Designing a nanobody against a cytochrome c domain-containing protein

The target was a cytochrome c domain-containing protein from a Nitrospirota bacterium, possibly just one of its domains.

Target sequence: MKKLMFGLVLMLCFSFTASADDVKNGEAIFHKKCKACHRLTDGTKVGPGLLGVTKRRSMEWLHRWLQNPKGMIKSGDPIAVALKKKYKKTMRKLKEMQTEQNRKDIIAFLKQNDSAL

Starting nanobody, numbered sequentially like the target: QVQLQESGGGLVQAGGSLRLSCAASGTDIEDNKMGWYRQAPGKERELVASIIGRRYINYADSVKGRFTISRDNAKNTVYLQMNSLKPEDTAVYYCAVRELGVVRPGGEYDYWGQGTQVTVSS

Folding the sequences together gives this model.
Amino acid sequence: MKKLMFGLVLMLCFSFTASADDVKNGEAIFHKKCKACHRLTDGTKVGPGLLGVTKRRSMEWLHRWLQNPKGMIKSGDPIAVALKKKYKKTMRKLKEMQTEQNRKDIIAFLKQNDSAL
Amino acid sequence: QVQLQESGGGLVQAGGSLRLSCAASGTDIEDNKMGWYRQAPGKERELVASIIGRRYINYADSVKGRFTISRDNAKNTVYLQMNSLKPEDTAVYYCAVRELGVVRPGGEYDYWGQGTQVTVSS
Repeated sequence: MKKLMFGLVLMLCFSFTASADDVKNGEAIFHKKCKACHRLTDGTKVGPGLLGVTKRRSMEWLHRWLQNPKGMIKSGDPIAVALKKKYKKTMRKLKEMQTEQNRKDIIAFLKQNDSAL
Repeated sequence: QVQLQESGGGLVQAGGSLRLSCAASGTDIEDNKMGWYRQAPGKERELVASIIGRRYINYADSVKGRFTISRDNAKNTVYLQMNSLKPEDTAVYYCAVRELGVVRPGGEYDYWGQGTQVTVSS
């Protein structure tokens, strides 16, 4: 009976390697490329405010959207089509968003912003 | 260099009202999360109210229906209207800001004011 407690302690040591450092790169990309069109509150600028976006959209959807917004609209994605209709503009296809790690980093930044809720 | 300055505290009888103000400089309150906290003697600091954007307002259960958080973006000032005050509301009241879009280690709020005393007598 006393030996069972040592096994549980060892399992807790493997709990986490998620990279918090990706958030800093996401912050830099946001300020250079996204801030001109998006607020981090719920307020509209050129495009929608981004507060809550990681709770409203799946990670898969965000990756597709960041990579090729125009292509998603053209494919008939219902959310993408509705965004085009509402804001009447298409988000640019950014070179920085063609790298999977950069998309992960901006999404991590947006997740941290959503923790303010 | 973000600075927050609270004002409007004082002594008031139970059932009375006060309006606290928090003037901010060095950041725009409309782009950030703003909060009011209070700390009574011998107690931990607790959330009173918070506001983000247009529609995200939260209140502590103990003040809901009596207190109202609001802001004036032109004056860069957040308010706490406190009605139906009780002796239990006696505390130092602090304004706080979390700058959205700034990644920092640490707690929920990045900057705090100096506090303003509210004393509710019976």

All structures and binding changes described here were computed, not measured.

Round 1. The substitution p.Arg98Leu replaced a CDR3 arginine that hydrogen-bonded to the target's Ser115 and Gln112 backbone and rested against its Ala116. Predicted affinity decreased, so the starting nanobody remained the working design. Leucine only grazed Ala116, and binder Val103 lost its backbone bond to target Glu27. Leucine's side chain cannot form hydrogen bonds, which probably mattered here.

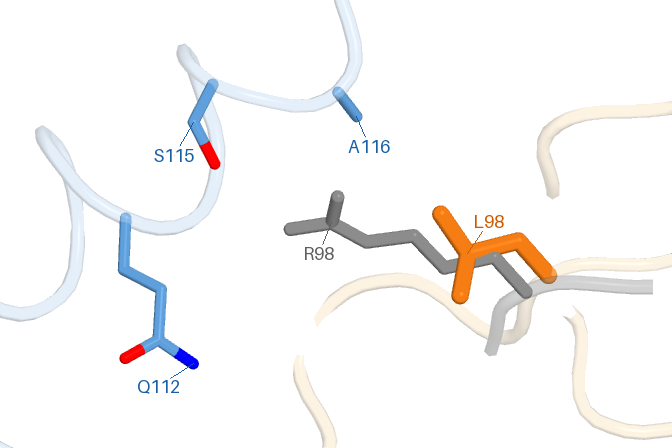
The p.Arg98Leu substitution near target Gln112, Ser115 and Ala116, with the old side chain gray, the new one orange and target residues blue. Dashes in these pictures mark polar contacts in a single prediction; some don't hold up in repeat predictions, and the text doesn't count them.

Round 2. In p.Tyr56Phe + p.Leu100Val, the original CDR2 tyrosine lay against target Asp42, Leu51 and Leu117, and the CDR3 leucine against Leu40. The pair brought a large predicted loss and was dropped. Both replacements kept those neighbors, and CDR1 gained contacts with target Arg39 and Thr41. However, binder Lys33 lost target Ala116, and binder Ile52 lost Leu117. A shifted fit may be responsible, but neither substitution can be singled out.

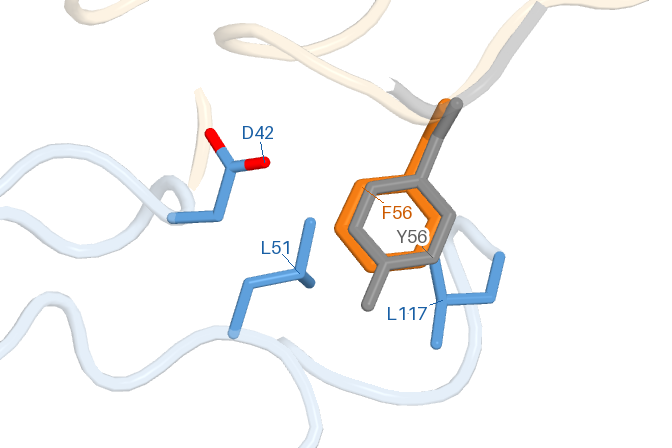
The p.Tyr56Phe substitution beside target Asp42, Leu51 and Leu117.

Round 3. With p.Arg98Asn, a short polar residue replaced the arginine that reached target Gln112, Ser115 and Ala116. This was predicted to diminish binding sharply and was discarded. Asn98 found no lasting partner, and binder Lys33 no longer packed against Ala116. Polarity apparently needs enough reach to be useful here.

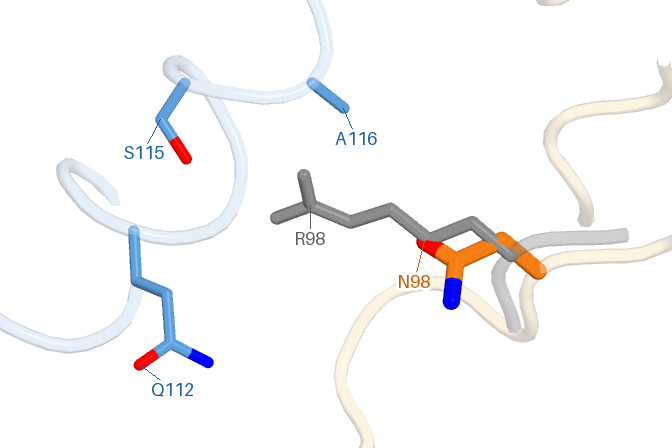
The p.Arg98Asn substitution with target Gln112, Ser115 and Ala116.

Round 4. Next came p.Gly53Lys + p.Arg54His + p.Arg55His in CDR2. Gly53 had brushed target Thr41 and Asp42, while Arg54 made a backbone hydrogen bond and Arg55 a salt bridge to Asp42. The set was predicted to be very harmful and was rejected. The complex could not be modelled reliably, so crowding at the former glycine is only a guess.

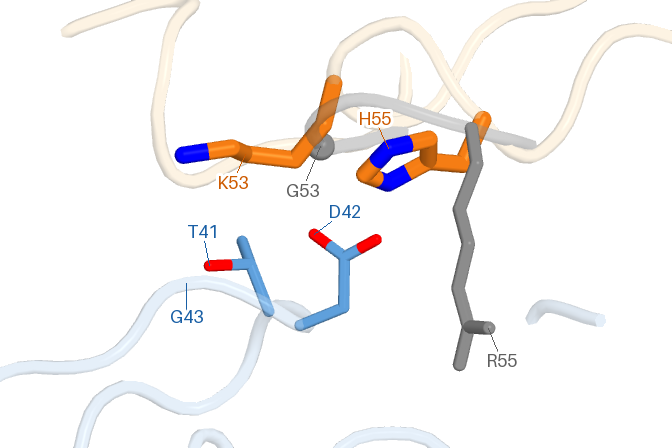
The p.Gly53Lys and p.Arg55His substitutions near target Thr41, Asp42 and Gly43.

Round 5. The combination p.Asp31Asn + p.Arg54Lys + p.Tyr56Leu altered a CDR1 salt bridge to target Arg39, the backbone bond to Asp42, and the tyrosine's packing on Asp42, Leu51 and Leu117. A predicted loss left the working design unchanged. Lys54 kept the backbone bond, Leu56 no longer reached Leu117, and neutral Asn31 scarcely met Arg39. The missing salt bridge is a plausible cause, though it was not isolated.

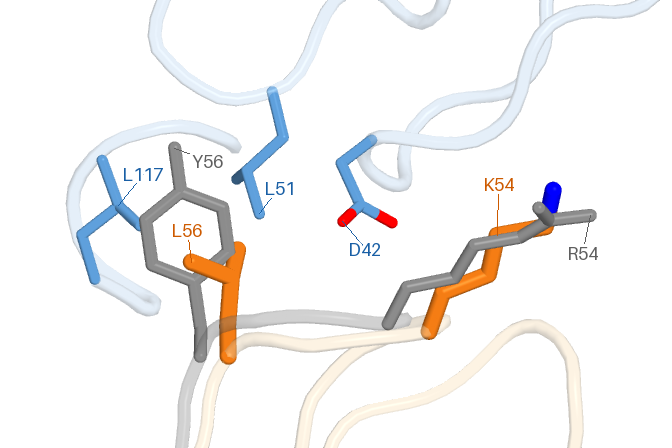
The p.Tyr56Leu and p.Arg54Lys substitutions with target Asp42, Leu51 and Leu117.

Round 6. The pair p.Arg54Glu + p.Tyr56Val changed the arginine whose backbone bonded to target Asp42 and the tyrosine covering Asp42, Leu51 and Leu117. Predicted affinity increased, and this became the working design. Glu54 preserved the bond, as backbone contacts can despite a charge reversal, and added packing against target Gly43. Val56 touched only Leu51, while binder Ile52 lost Leu117 and Val103 lost its bond to target Glu27. These contacts do not readily explain the gain or assign it to either substitution.

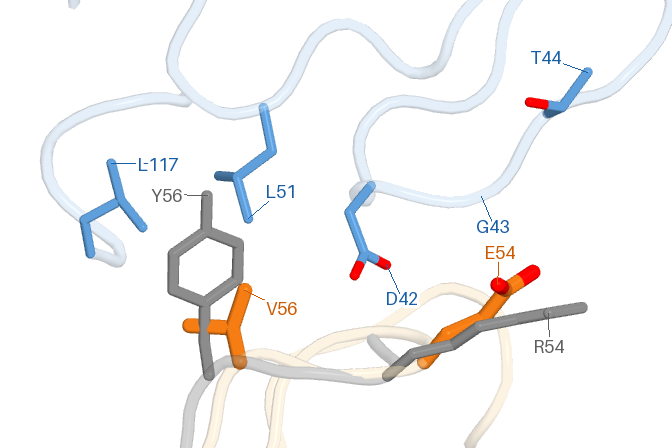
The p.Tyr56Val and p.Arg54Glu substitutions near target Asp42, Gly43, Leu51 and Leu117.

Round 7. The CDR1 aspartate replaced in p.Asp28Ser had no stable contact with the target. The change was predicted to be harmless but offered no advantage, and it was not kept. Serine was equally unengaged, suggesting that this position lay outside the interface.

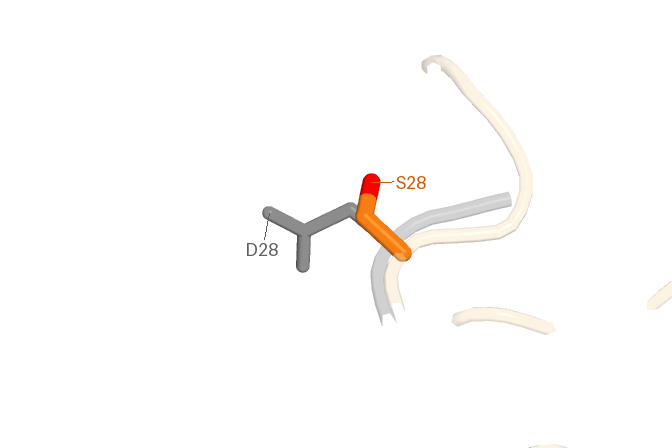
The p.Asp28Ser substitution, with no target residue close enough to draw.

Round 8. All three loops changed in p.Lys33Ser + p.Arg55Ala + p.Gly101Arg. Lys33 had packed on target Ala116 and bonded to its backbone, while the backbones of Arg55 and Gly101 bonded to target Asp42 and His31, respectively. Predicted affinity fell steeply, and the set was abandoned. No trustworthy binding arrangement emerged. Serine may have been too short to replace Lys33, but the other substitutions could also be responsible.

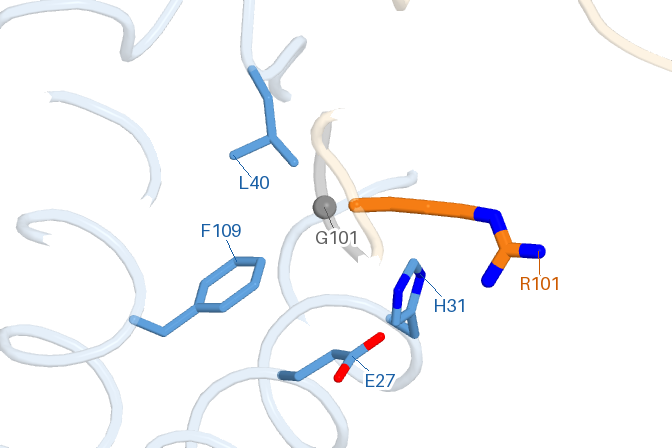
The p.Gly101Arg substitution among target Glu27, His31, Leu40 and Phe109.

Round 9. The substitution p.Asp31Trp removed the aspartate that paired with target Arg39. It was predicted to be harmful and was not retained. Tryptophan lay against Arg39, and binder Glu54 lost contact with target Gly43. As with asparagine earlier, the negative charge was gone, and aromatic packing seemingly did not compensate.

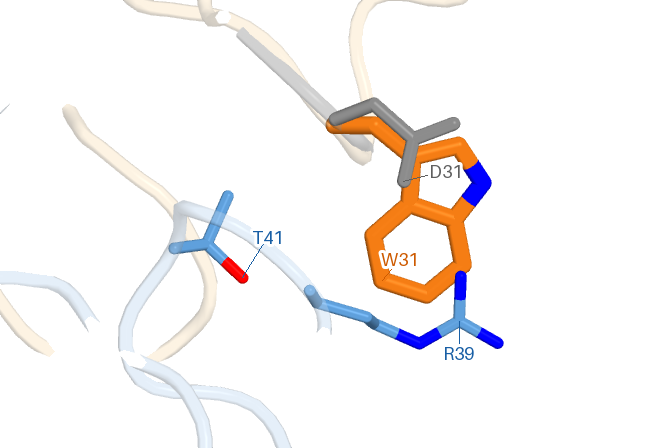
The p.Asp31Trp substitution beside target Arg39 and Thr41.

Round 10. In p.Arg98Phe, a ring replaced the arginine contacting target Gln112, Ser115 and Ala116. The result was a predicted loss, so arginine stayed. Phenylalanine preserved the Ala116 packing but neither hydrogen bond, and a new salt bridge from binder Glu30 to target Arg39 did not rescue it. Bulk alone appeared insufficient.

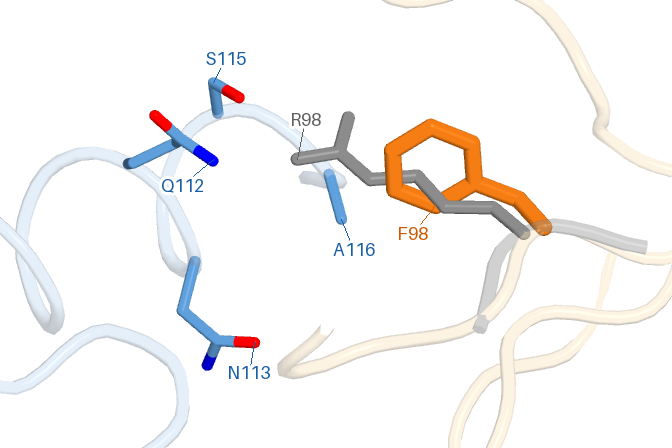
The p.Arg98Phe substitution near target Gln112, Ser115 and Ala116.

Round 11. On its own, p.Lys33Trp exchanged the CDR1 lysine that packed against target Ala116 and bonded to its backbone. Predicted affinity decreased greatly, and lysine was retained. No dependable model of the complex resulted. A rigid ring may be unable to mimic a flexible chain presenting an amine to a backbone carbonyl.

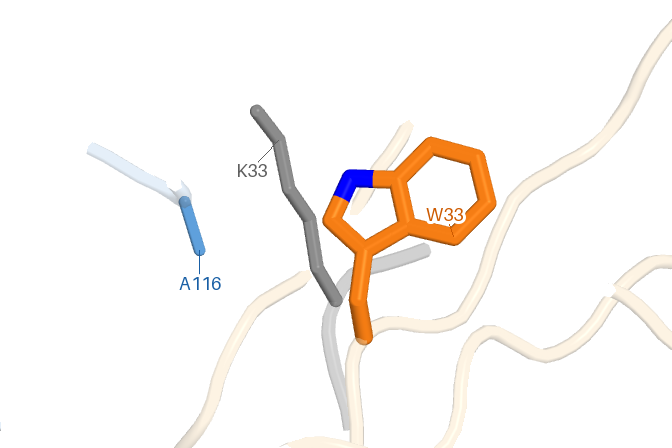
The p.Lys33Trp substitution beside target Ala116.

Round 12. The substitution p.Ile52Tyr enlarged a CDR2 residue nestled against target Thr41, Leu51 and Ala116. A large predicted loss ruled it out. The nanobody's placement became uncertain, perhaps because this largely nonpolar spot had too little room for tyrosine.

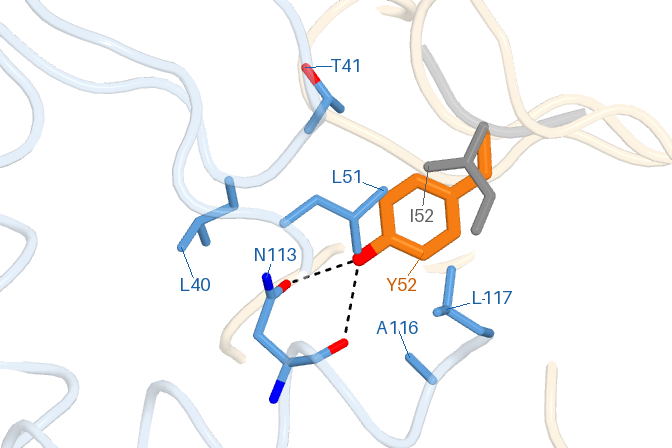
The p.Ile52Tyr substitution among target Thr41, Leu51, Ala116 and Leu117.

Round 13. With p.Arg98Val, a small branched residue took over from the arginine engaging target Gln112, Ser115 and Ala116. It was predicted to diminish binding and was set aside. Valine held no persistent contact. Like the earlier replacements, it lacked arginine's combination of length and hydrogen-bond donors, the likely common problem.

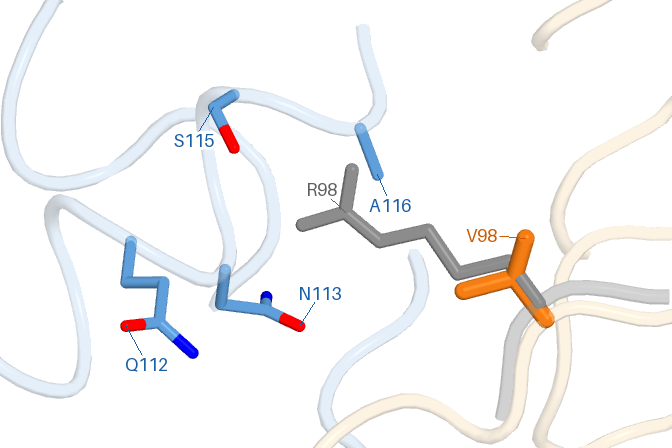
The p.Arg98Val substitution with target Gln112, Ser115 and Ala116.

Round 14. The pair p.Lys33Trp + p.Gly53Met replaced the lysine bonded to target Ala116 and the glycine skimming Thr41 and Asp42. It was predicted to be severely harmful and was dropped. The binding arrangement was again unresolved. Since tryptophan had done this alone, little could be inferred about methionine.

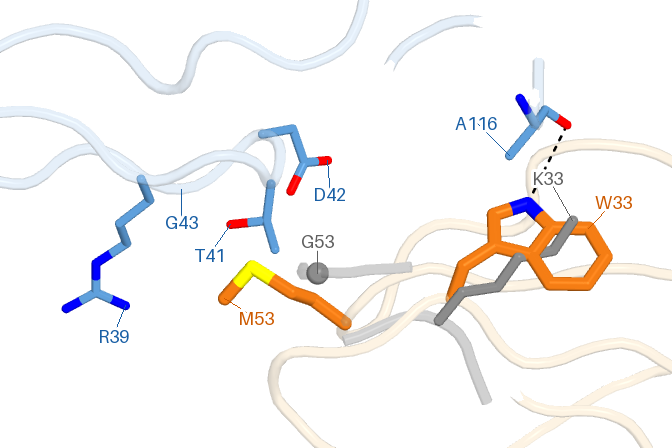
The p.Gly53Met and p.Lys33Trp substitutions near target Thr41, Asp42 and Ala116.

Round 15. In p.Ile29Val + p.Arg104Asn + p.Glu108Gly, the original CDR1 isoleucine had no steady partner, while Arg104 and Glu108 in CDR3 only brushed target Gln112 and Ala116, respectively. The trio was predicted to boost binding and entered the working design. Val29 and Gly108 made no lasting contact, but the backbones of Asn104 and binder Val102 now bonded to Gln112. Binder Val56 reached target Leu117, while Val103 lost packing on Phe109 and Gln112. CDR3 may have settled more favorably, though no single substitution can be credited.

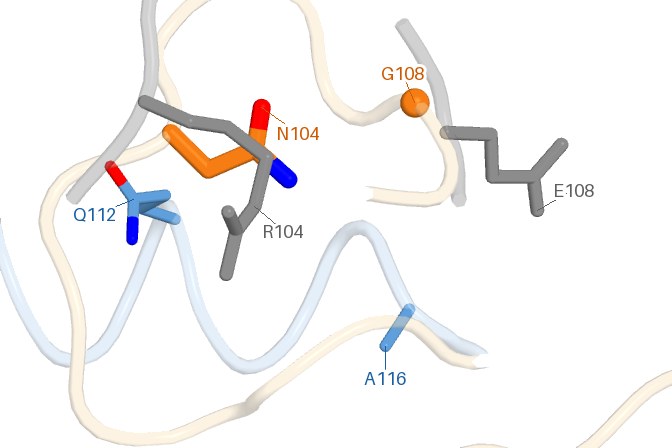
The p.Arg104Asn and p.Glu108Gly substitutions near target Gln112 and Ala116.

Round 16. The CDR3 set p.Arg98Gly + p.Leu100Phe + p.Val103Phe removed the arginine contacting target Gln112, Ser115 and Ala116, and enlarged the residues packed against Leu40 and against Val23 and Lys24. Predicted affinity dropped heavily, so none was kept. The complex could not be placed with confidence. Losing arginine probably contributed, leaving the phenylalanines' effects unknown.

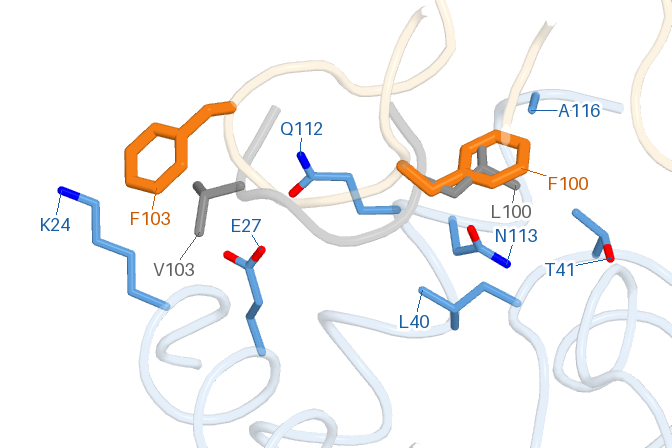
The p.Leu100Phe and p.Val103Phe substitutions near target Lys24, Glu27 and Leu40.

Round 17. The substitution p.Gly101Tyr replaced a CDR3 glycine that by then only lightly touched target Glu27, Leu40 and Phe109. It gave a predicted gain and joined the working design. Tyrosine packed against target Phe30, His31, Lys35 and Leu40, bonding through its backbone to His31 and through its hydroxyl to the Leu40 backbone. Although binder Val56 lost target Leu117, the ring probably filled unused space while satisfying its polar tip.

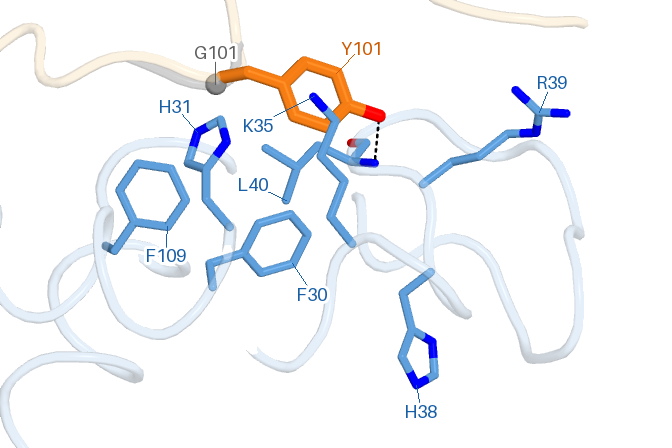
The p.Gly101Tyr substitution among target Phe30, His31, Lys35 and Leu40.

The best design overall carried p.Ile29Val + p.Arg54Glu + p.Tyr56Val + p.Gly101Tyr + p.Arg104Asn + p.Glu108Gly. It had a confidently modelled interface and a large predicted gain over the start.

Final sequence: QVQLQESGGGLVQAGGSLRLSCAASGTDVEDNKMGWYRQAPGKERELVASIIGERVINYADSVKGRFTISRDNAKNTVYLQMNSLKPEDTAVYYCAVRELYVVNPGGGYDYWGQGTQVTVSS

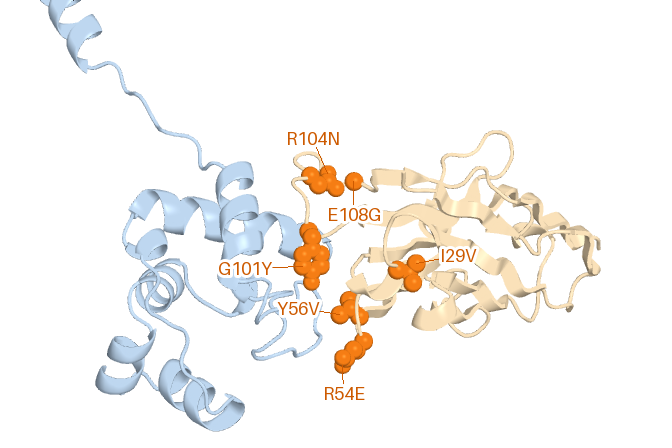
The whole final complex, with the target pale blue, the binder pale orange and side chains that differ from the start as orange spheres.

For this target, the predictions favor long hydrogen-bond donors at binder positions 33 and 98, with lysine reaching target Ala116 and arginine reaching Gln112 and Ser115. They favor tyrosine at binder position 101, against target Phe30, His31 and Leu40. Aliphatic side chains supply further packing: binder Ile52 and Val56 on target Leu51, Leu100 on Leu40, and Val103 on Val23, Lys24 and Glu27. Backbone bonds complete the interface, from binder positions 54 and 55 to target Asp42 and from 102 and 104 to Gln112.

The predictions argue against replacing binder Arg98 with short or nonpolar residues, and against tryptophan at 33 or tyrosine at 52. They also favor keeping binder Asp31, although its salt bridge to target Arg39 was not among the final model's contacts.